# Substitutions in a minibinder against a CI repressor domain-containing protein

The target is the bacteriophage CI repressor N-terminal domain-containing protein from Pseudoalteromonadaceae.

Target sequence: MFKKQDKQLTAQQQHVKDVFRRVCLAYQLNNNAELERHLGLSTSFCTARINRASLPYEVIDQTCRETGISFDQLLYGTPVKQIDGNDLLVIKNGLIKSLLELKGGGFINKADTPDDIENLAKIQAASIEHELNLHWTKNKKDSA

Starting minibinder sequence: DDATASLLISVPLFETKDDTYFLRTRLRYNPDTQTLRAENRVVRINKKGEPEVVAEGSATLGDFLLSPGSLPPEFSAERKKRR

In silico complex, binder last:
């Protein structure tokens, strides 16, 4: 049995604590007590999950949906990729490319209004991500 | 400091006899959540030039930290007011 004041958290307990810290940041909250109130969780919910080394996947999922921060960033703390104005121009170009591909692919040739605009948005997002990844890969090769 | 960026792009989709359809996409960066989103609207414009939104949807493009600095002229900057 370990005394609280004599024990550091295990790596797994620290991981759960770090997840709650990132969730708090996502909601712009200062501490776990504020998070518990914000989400309607029981008092000491965060402490209990930390002590049990129990990853709060349900909280992470809710935070993703409500804030738009990715599951990987909340769960693993994956570093956020830094972008600048040139990257925004690449994003703009990727959007334009995706629109031309949608037009050429037949979604746009028909008289029907697209009923699944969400699918079009997903196609746009995939095309833009592809262009950014190509851009960042090219920059890595050029500096190597 | 935080930088908000927004860009609106409008691209023709197709025409019918009476109407012209556009896809209007807003790229929007939220510095609080560090997210870049594409917000889409299909707009139908009739012969009188009157627009009607007939469909809309959005997608998150990714999590990014936008560096402070010069925005390209195509993008609108928006300062977040906080006290």
């Amino acid at each position: 049995m370990f005394k609280k004041q004599d024990k550091q958290l295990t790596a797994q307990q620290q991981h759960v604590k770090d997840v709650f810290r990132r969730v708090c940041l996502a909601y712009q909250l200062n501490n776990n007590a504020e998070l518990e109130r914000h989400l309607g969780l029981s008092t000491s919910f965060c402490t209990a999950r930390i002590n049990r080394a129990s990853l709060p996947y349900e909280v992470i999922d809710q935070t993703c949906r409500e804030t738009g921060i990715s599951f990987d960033q909340l769960l693993y703390g994956t570093p956020v990729k830094q972008i600048d104005g040139n990257d925004l121009l690449v994003i703009k170009n990727g959007l334009i490319k995706s629109l031309l591909e949608l037009k050429g692919g037949g979604f746009i040739n028909k008289a029907d209004t697209p009923d699944d605009i969400e699918n079009l948005a997903k196609i746009q997002a995939a095309s833009i991500e592809h262009e950014l990844n190509l851009h960042w890969t090219k920059n890595k090769k050029d500096s190597a | 400091d935080d930088a908000t960026a927004s860009l609106l792009i409008s691209v023709p989709l197709f025409e019918t006899k009476d109407d012209t359809y556009f896809l209007r996409t807003r790229l929007r960066y939220n510095p609080d959540t560090q997210t870049l989103r594409a917000e889409n609207r299909v707009v139908r414009i009739n012969k009188k030039g009157e627009p009607e939104v007939v469909a809309e949807g959005s997608a998150t493009l990714g999590d990014f930290l936008l560096s402070p600095g010069s925005l390209p002229p195509e993008f609108s900057a928006e300062r977040k007011k906080r006290r």

No experiment stands behind these structures or binding outcomes; all are predictions.

## 1. L13→P and L36→I

Engineered into the template (the best design so far, initially the starting sequence), L13→P and L36→I loosen predicted binding. Neither design docks reliably, so contacts cannot explain the effect of these changes to binder strands 1 and 3.

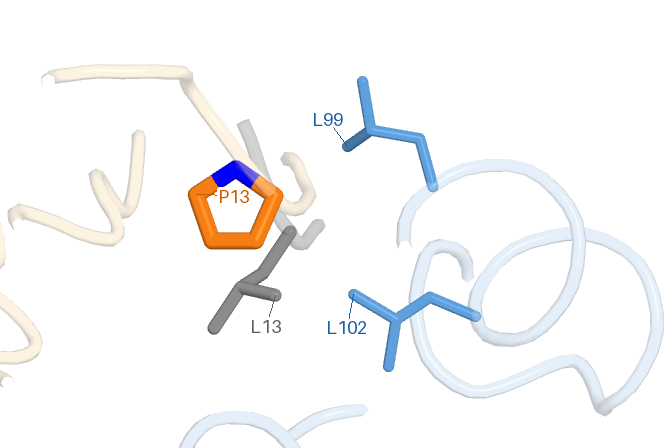
L13→P near target L99 and L102, with the old binder superposed on the new pose (old side chain gray, new orange, target blue). The close-ups each come from a single predicted structure, whose polar contacts are dashed; the discussion ignores those that don't recur across predictions.

## 2. I9→Y

I9→Y, in strand 1, is expected to leave the binder holding the target less tightly. Its placement is uncertain with either residue, and the starting sequence remains the template.

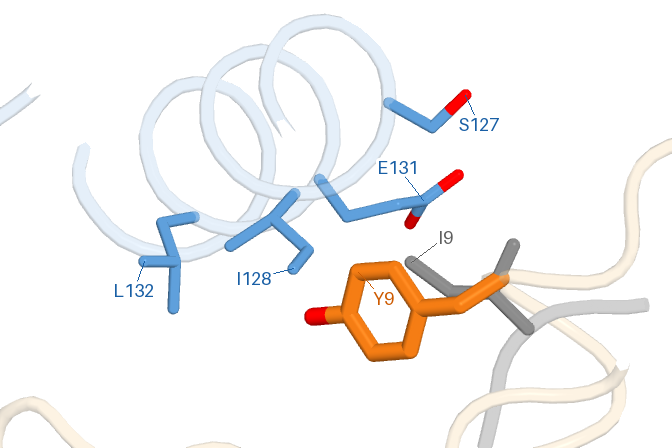
I9→Y near target I128, E131 and L132, with the old binder superposed on the new pose.

## 3. L23→V and E56→W

Following L23→V in strand 2 and E56→W in strand 4, the complex shows impaired computed binding. There is still no dependable interface to interpret, and neither substitution is kept.

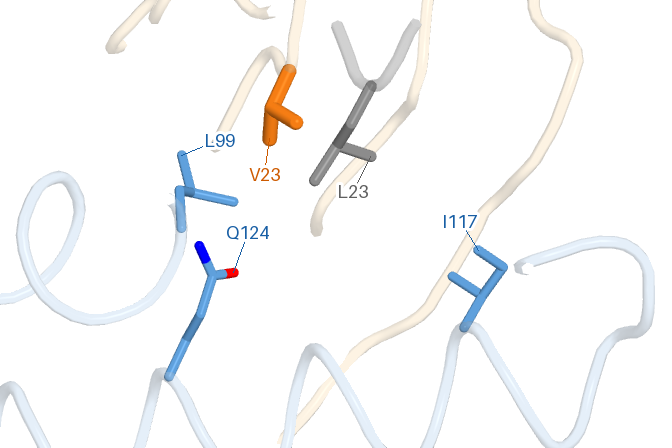
L23→V with target L99, I117 and Q124.

## 4. A38→L

Introduced into strand 3, A38→L greatly tightens predicted binding. The binder now adopts a defined pose, with L38 against the target's helical A121 and Q124. Leucine plausibly supplies a nonpolar anchor that alanine is too short to provide. This variant becomes the template.

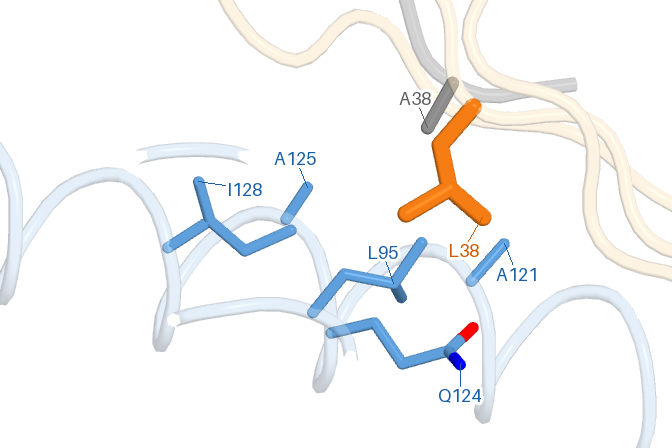
A38→L with target L95, A121 and Q124.

## 5. T25→S

T25→S, in strand 2, is predicted to leave the binder more tightly bound. Both residues rest on target L95, but binder I9 gains contact with target I96 and L99, and binder V11 with L99. Removing a methyl group may let neighboring strand 1 settle closer. S25 is carried forward.

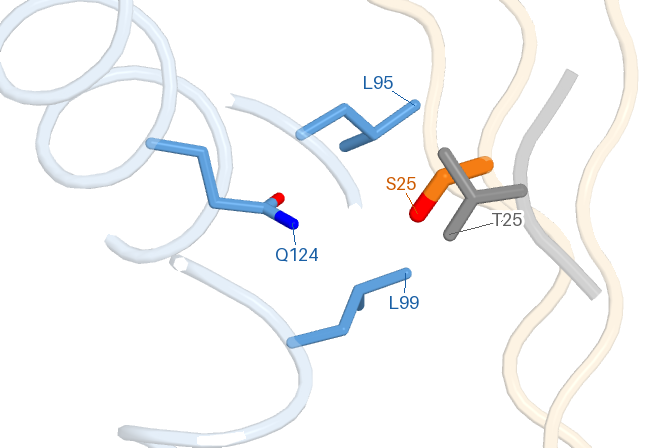
T25→S with target L95, L99 and Q124.

## 6. L36→A and D63→A

Following L36→A and D63→A, modelled binding is severely impaired. In the template, L36 packs against target I91 and loop residue D63 grazes target S70, V80 and K81; neither alanine holds a steady contact. The pose shifts, separating binder L27 from target I91 and L95, and binder F64 from target W136. Lost hydrophobic packing may be responsible, and the pair is discarded.

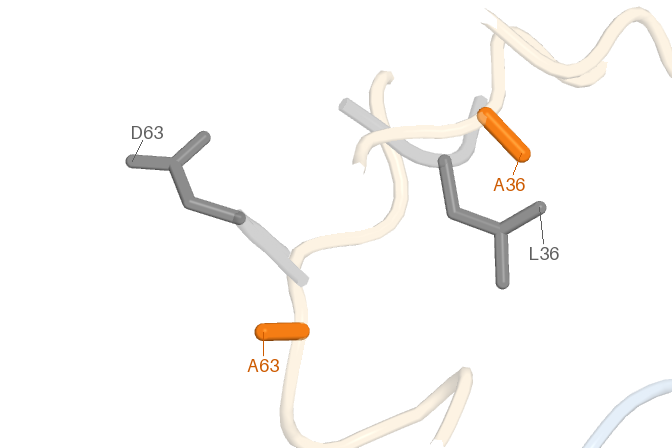
D63→A and L36→A, with the old binder superposed on the new pose.

## 7. L65→F and S67→A

Built into the template, L65→F and S67→A roughly preserve predicted binding. F65, in strand 5, adds packing on target Q82, while loop residue 67 loses its hydroxyl hydrogen bonds to target Q82 and I83. Backbone pairing with target K81 and I83 persists, which may explain the tolerance. The template is unchanged.

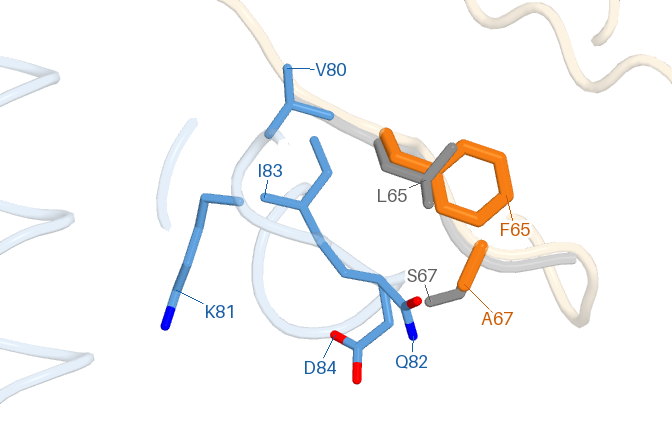
L65→F and S67→A along target V80 to D84.

## 8. S6→E and I9→G

S6→E and I9→G, both in strand 1, are expected to leave the binder far less tightly bound. S6 has no stable target contact, whereas I9 covers target L95, I96 and L99. Glycine removes that side chain and may destabilize the strand, although its effect is not isolated. The variant lacks a reliable pose and is dropped.

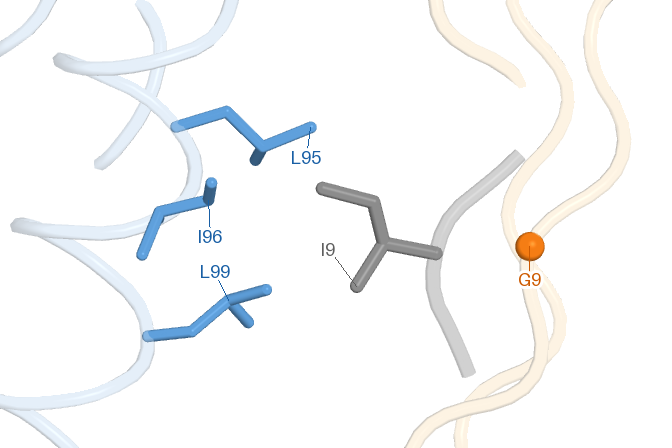
I9→G superposed on the template pose, near target L95, I96 and L99.

## 9. F14→S

Following F14→S in strand 1, computed binding is essentially unchanged. Packing on target N109 disappears, as does the hydrogen bond from binder S67 to target Q82, suggesting that both are dispensable. The template retains F14.

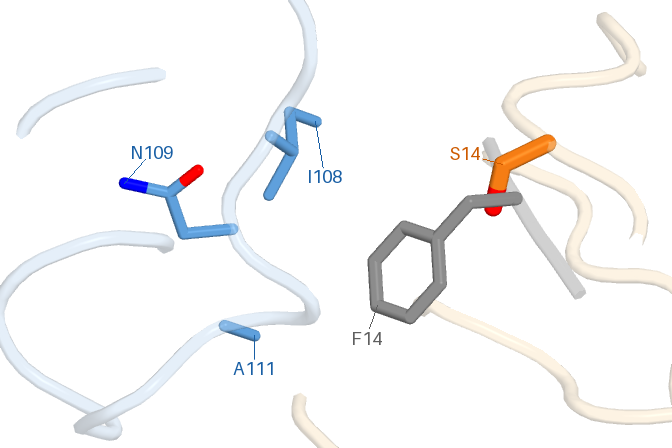
F14→S with target I108, N109 and A111.

## 10. L38→H

Engineered into the template, L38→H sharply loosens predicted binding. Leucine sits among target L95, A121 and Q124, whereas histidine yields no trustworthy pose. A rigid polar ring probably suits this largely nonpolar site poorly, and L38 stays.

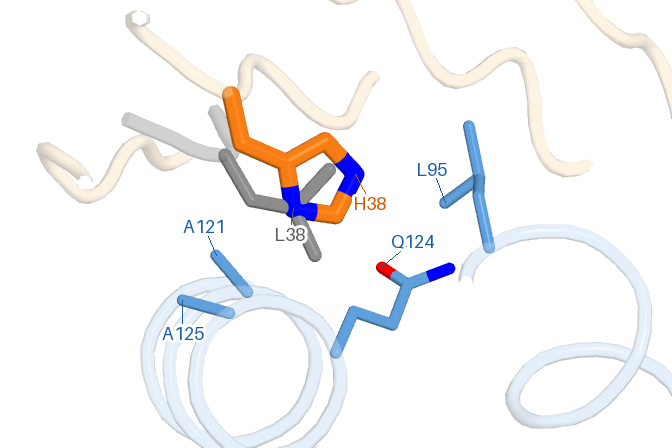
L38→H with target L95, A121 and Q124.

## 11. S25→W and F64→D

In the model, S25→W and F64→D leave the binder much less tightly bound, and its placement becomes uncertain. Tryptophan may crowd target L95, which serine touches. In strand 5, aspartate puts a charge where F64 meets target K81, I83, L132 and W136. Either could be responsible, and neither is kept.

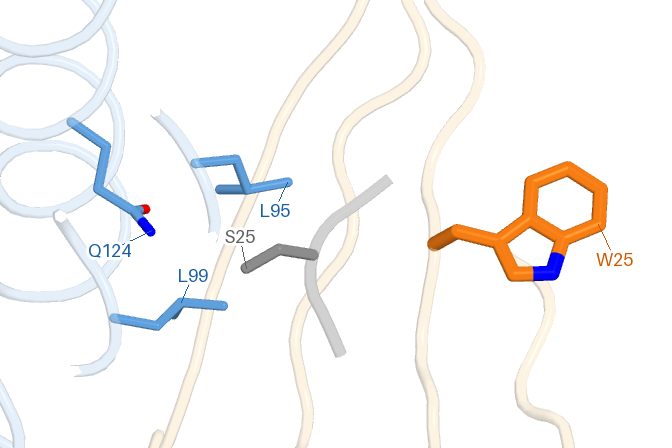
S25→W superposed on the template pose, near target L95, L99 and Q124.

## 12. N40→L and L61→F

Following N40→L and L61→F, the complex shows improved predicted binding. In strand 3, residue 40 trades a hydrogen bond to target Q124 for packing against L102, I117, L120, A121 and Q124. In strand 4, F61 keeps leucine's contacts with target A125 and I128 and adds E129. Greater nonpolar burial appears to outweigh contacts lost by binder F14, L27 and L36. Both substitutions enter the template, their separate contributions unresolved.

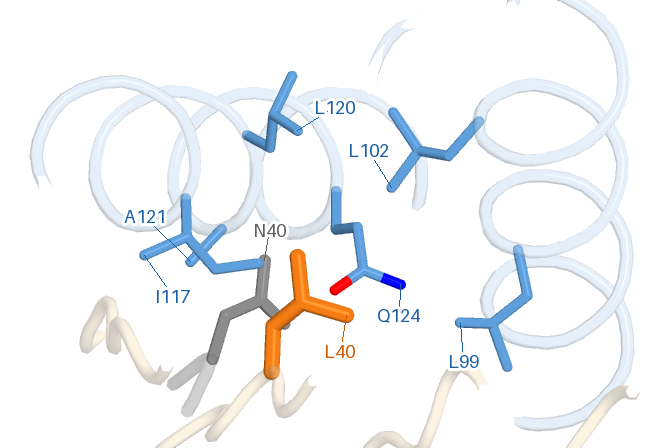
N40→L with target L102, I117, L120, A121 and Q124.

## 13. L23→F and L65→P

Placed in the template, L23→F and L65→P greatly weaken computed binding, and no dependable pose remains. Proline lacks an amide hydrogen and likely disrupts the backbone pairing of residue 65 with target K81 and I83. Phenylalanine may also overfill the space L23 occupies against target L99, L102 and I108. Both are rejected.

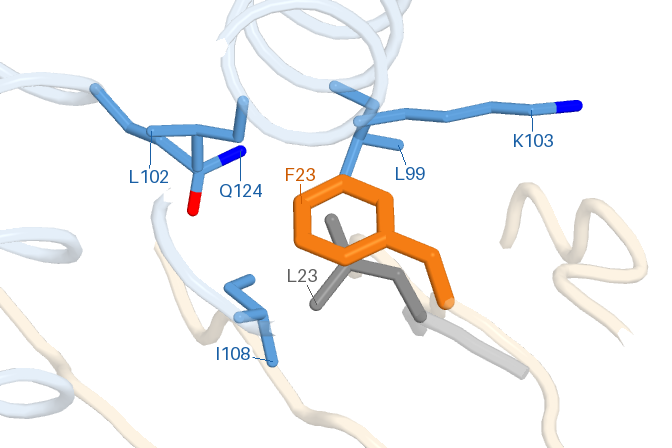
L23→F superposed on the template pose, near target L99, L102 and I108.

## 14. A55→I and D63→N

A55→I and D63→N are expected to leave the binder gripping the target more tightly. In strand 4, I55 reaches target T113 as well as I117, which alanine already touches. N63 retains aspartate's contacts with target V80 and K81 and adds hydrogen bonds to target R21 and the T78 backbone, plausibly because its amide can both donate and accept. Either change may drive the gain, and both are carried forward.

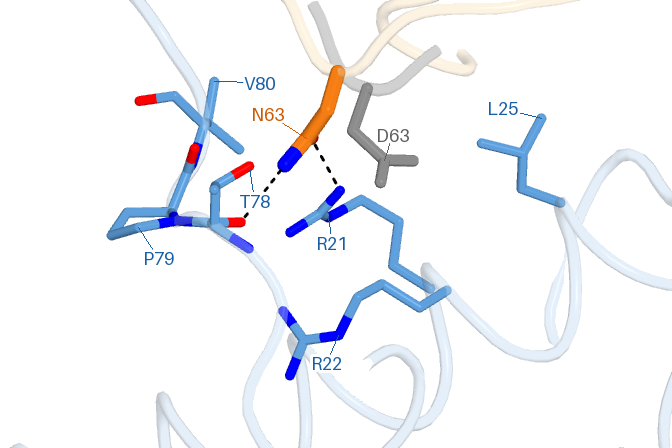
D63→N with target R21, T78 and V80.

## 15. V11→L and G57→V

Following V11→L in strand 1 and G57→V in strand 4, modelled binding is impaired. Glancing contacts become firmer, with L11 on target L99, L100 and K103, and V57 on target I117 and A121. However, binder L38 loses target L95 and A121, and binder L40 loses I117. The added bulk may displace these leucines, and the template stands.

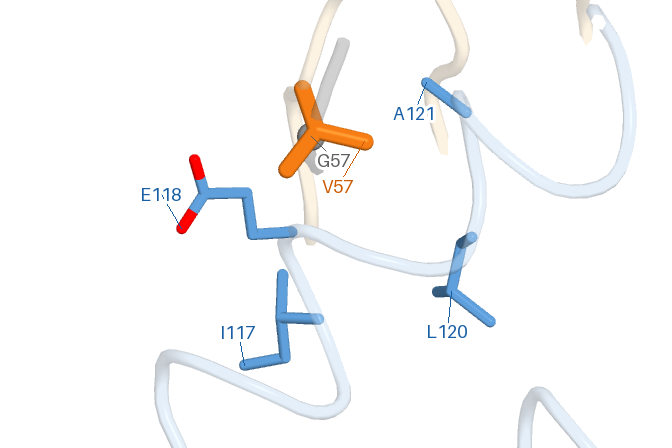
G57→V with target I117, E118 and A121.

## 16. L36→K and E74→M

Engineered together, L36→K and E74→M strongly loosen predicted binding, leaving no reliable pose. Methionine cannot form the salt bridge that loop residue E74 makes with target K92. Lysine brings charge near target I91, which L36 only brushes. The two effects cannot be separated, and the variant is set aside.

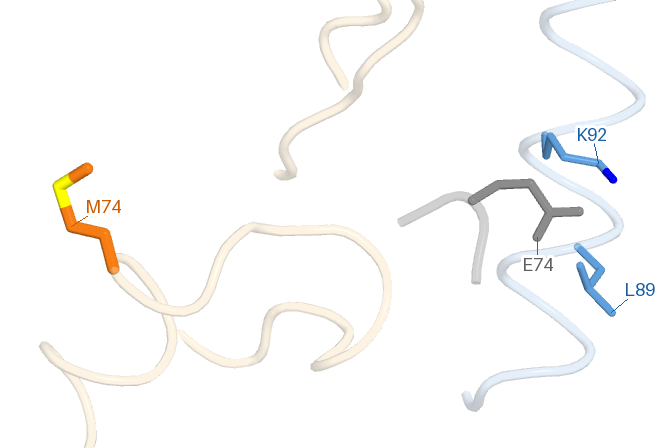
E74→M superposed on the template pose, near target L89 and K92.

## 17. L38→V and N63→V

L38→V and N63→V are predicted to leave the binder far more loosely attached. The shorter V38 only skims target L95, A121 and Q124, where leucine packs. V63 touches target I83 but loses the hydrogen bonds to target R21, T78 and K81. Both losses plausibly contribute, and neither valine is retained.

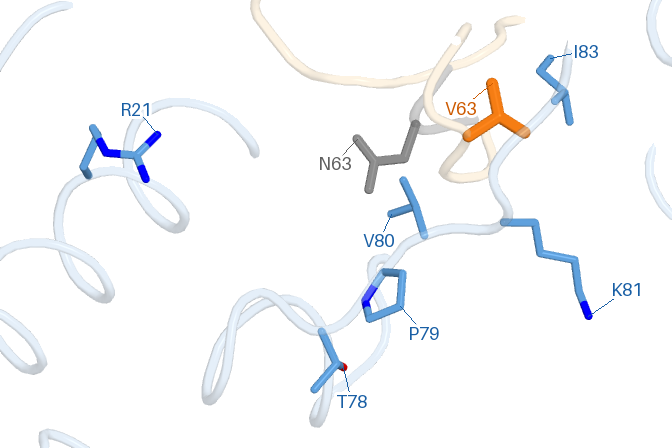
N63→V with target R21, T78, K81 and I83.

## 18. S25→L and L40→Q

Following S25→L and L40→Q, computed binding falls steeply. Binder residue 25 still meets target L95 and L99 but loses its hydrogen bond to Q124. Q40 bonds to target Q124 yet gives up L102 and I117. Binder L7 and I9 also lose packing, consistent with bulk at position 25 lifting strand 1. The pair is not adopted.

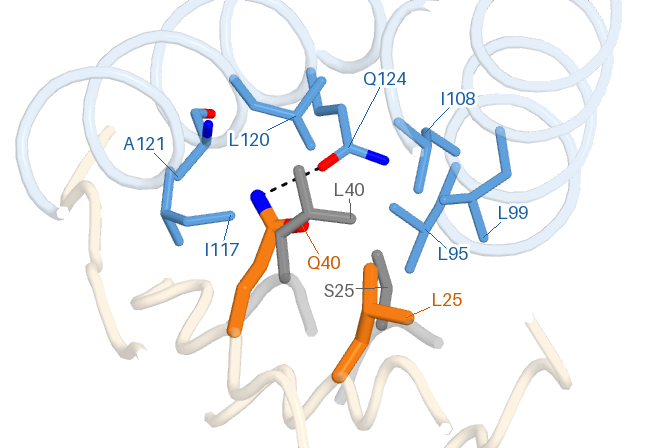
L40→Q and S25→L with target L95, L99, L120 and Q124.

## 19. Q34→F and F64→I

Introduced into the template, Q34→F and F64→I loosen predicted binding. Residue 34, in strand 3, contacts target V80 either way. I64 keeps target I83 but loses K81, L132 and W136, suggesting that the aromatic ring's reach matters. Neither substitution is kept.

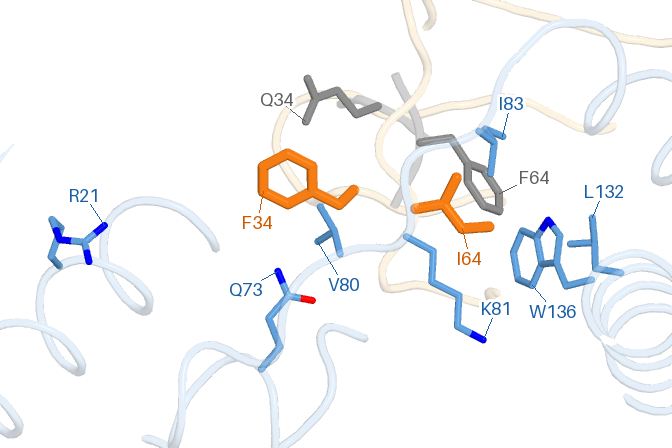
F64→I and Q34→F with target V80, I83, L132 and W136.

## Final design and target preferences

The best design is variant 14, which carries T25→S, A38→L, N40→L, A55→I, L61→F and D63→N. It has a confidently modelled interface and far better predicted binding than the start.

Final sequence: DDATASLLISVPLFETKDDTYFLRSRLRYNPDTQTLRLELRVVRINKKGEPEVVIEGSATFGNFLLSPGSLPPEFSAERKKRR

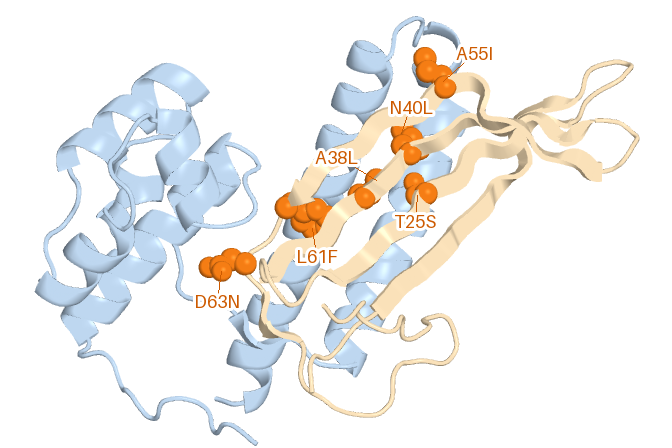
The final complex, with the target pale blue, the binder pale orange and substituted side chains as orange spheres.

The predictions favor a nonpolar sheet face against the target helices bearing L95 to L102 and I117 to I128. Single substitutions give the clearest support to leucine at binder position 38 and a small serine at 25. Paired substitutions suggest aliphatic residues at 9, 40 and 55, and phenylalanine at 61 and 64.

Around this core, the models favor backbone pairing of binder residues 63, 65 and 67 with target K81 and I83, an amide at 63 for target R21 and T78, and an acid at 74 opposite target K92. The side-chain preferences here also rest on paired changes. Binder positions 14, 65 and 67 tolerate some variation.

The predictions disfavor shorter residues or histidine at 38 and, less certainly, polar residues at 40 or 64, glycine at 9, proline at 65, and added bulk at 25 or at 11 and 57 together. Every variant replacing binder L23 or L36 also fares worse, though always alongside another change. New contacts appear useful only when the central leucines stay seated.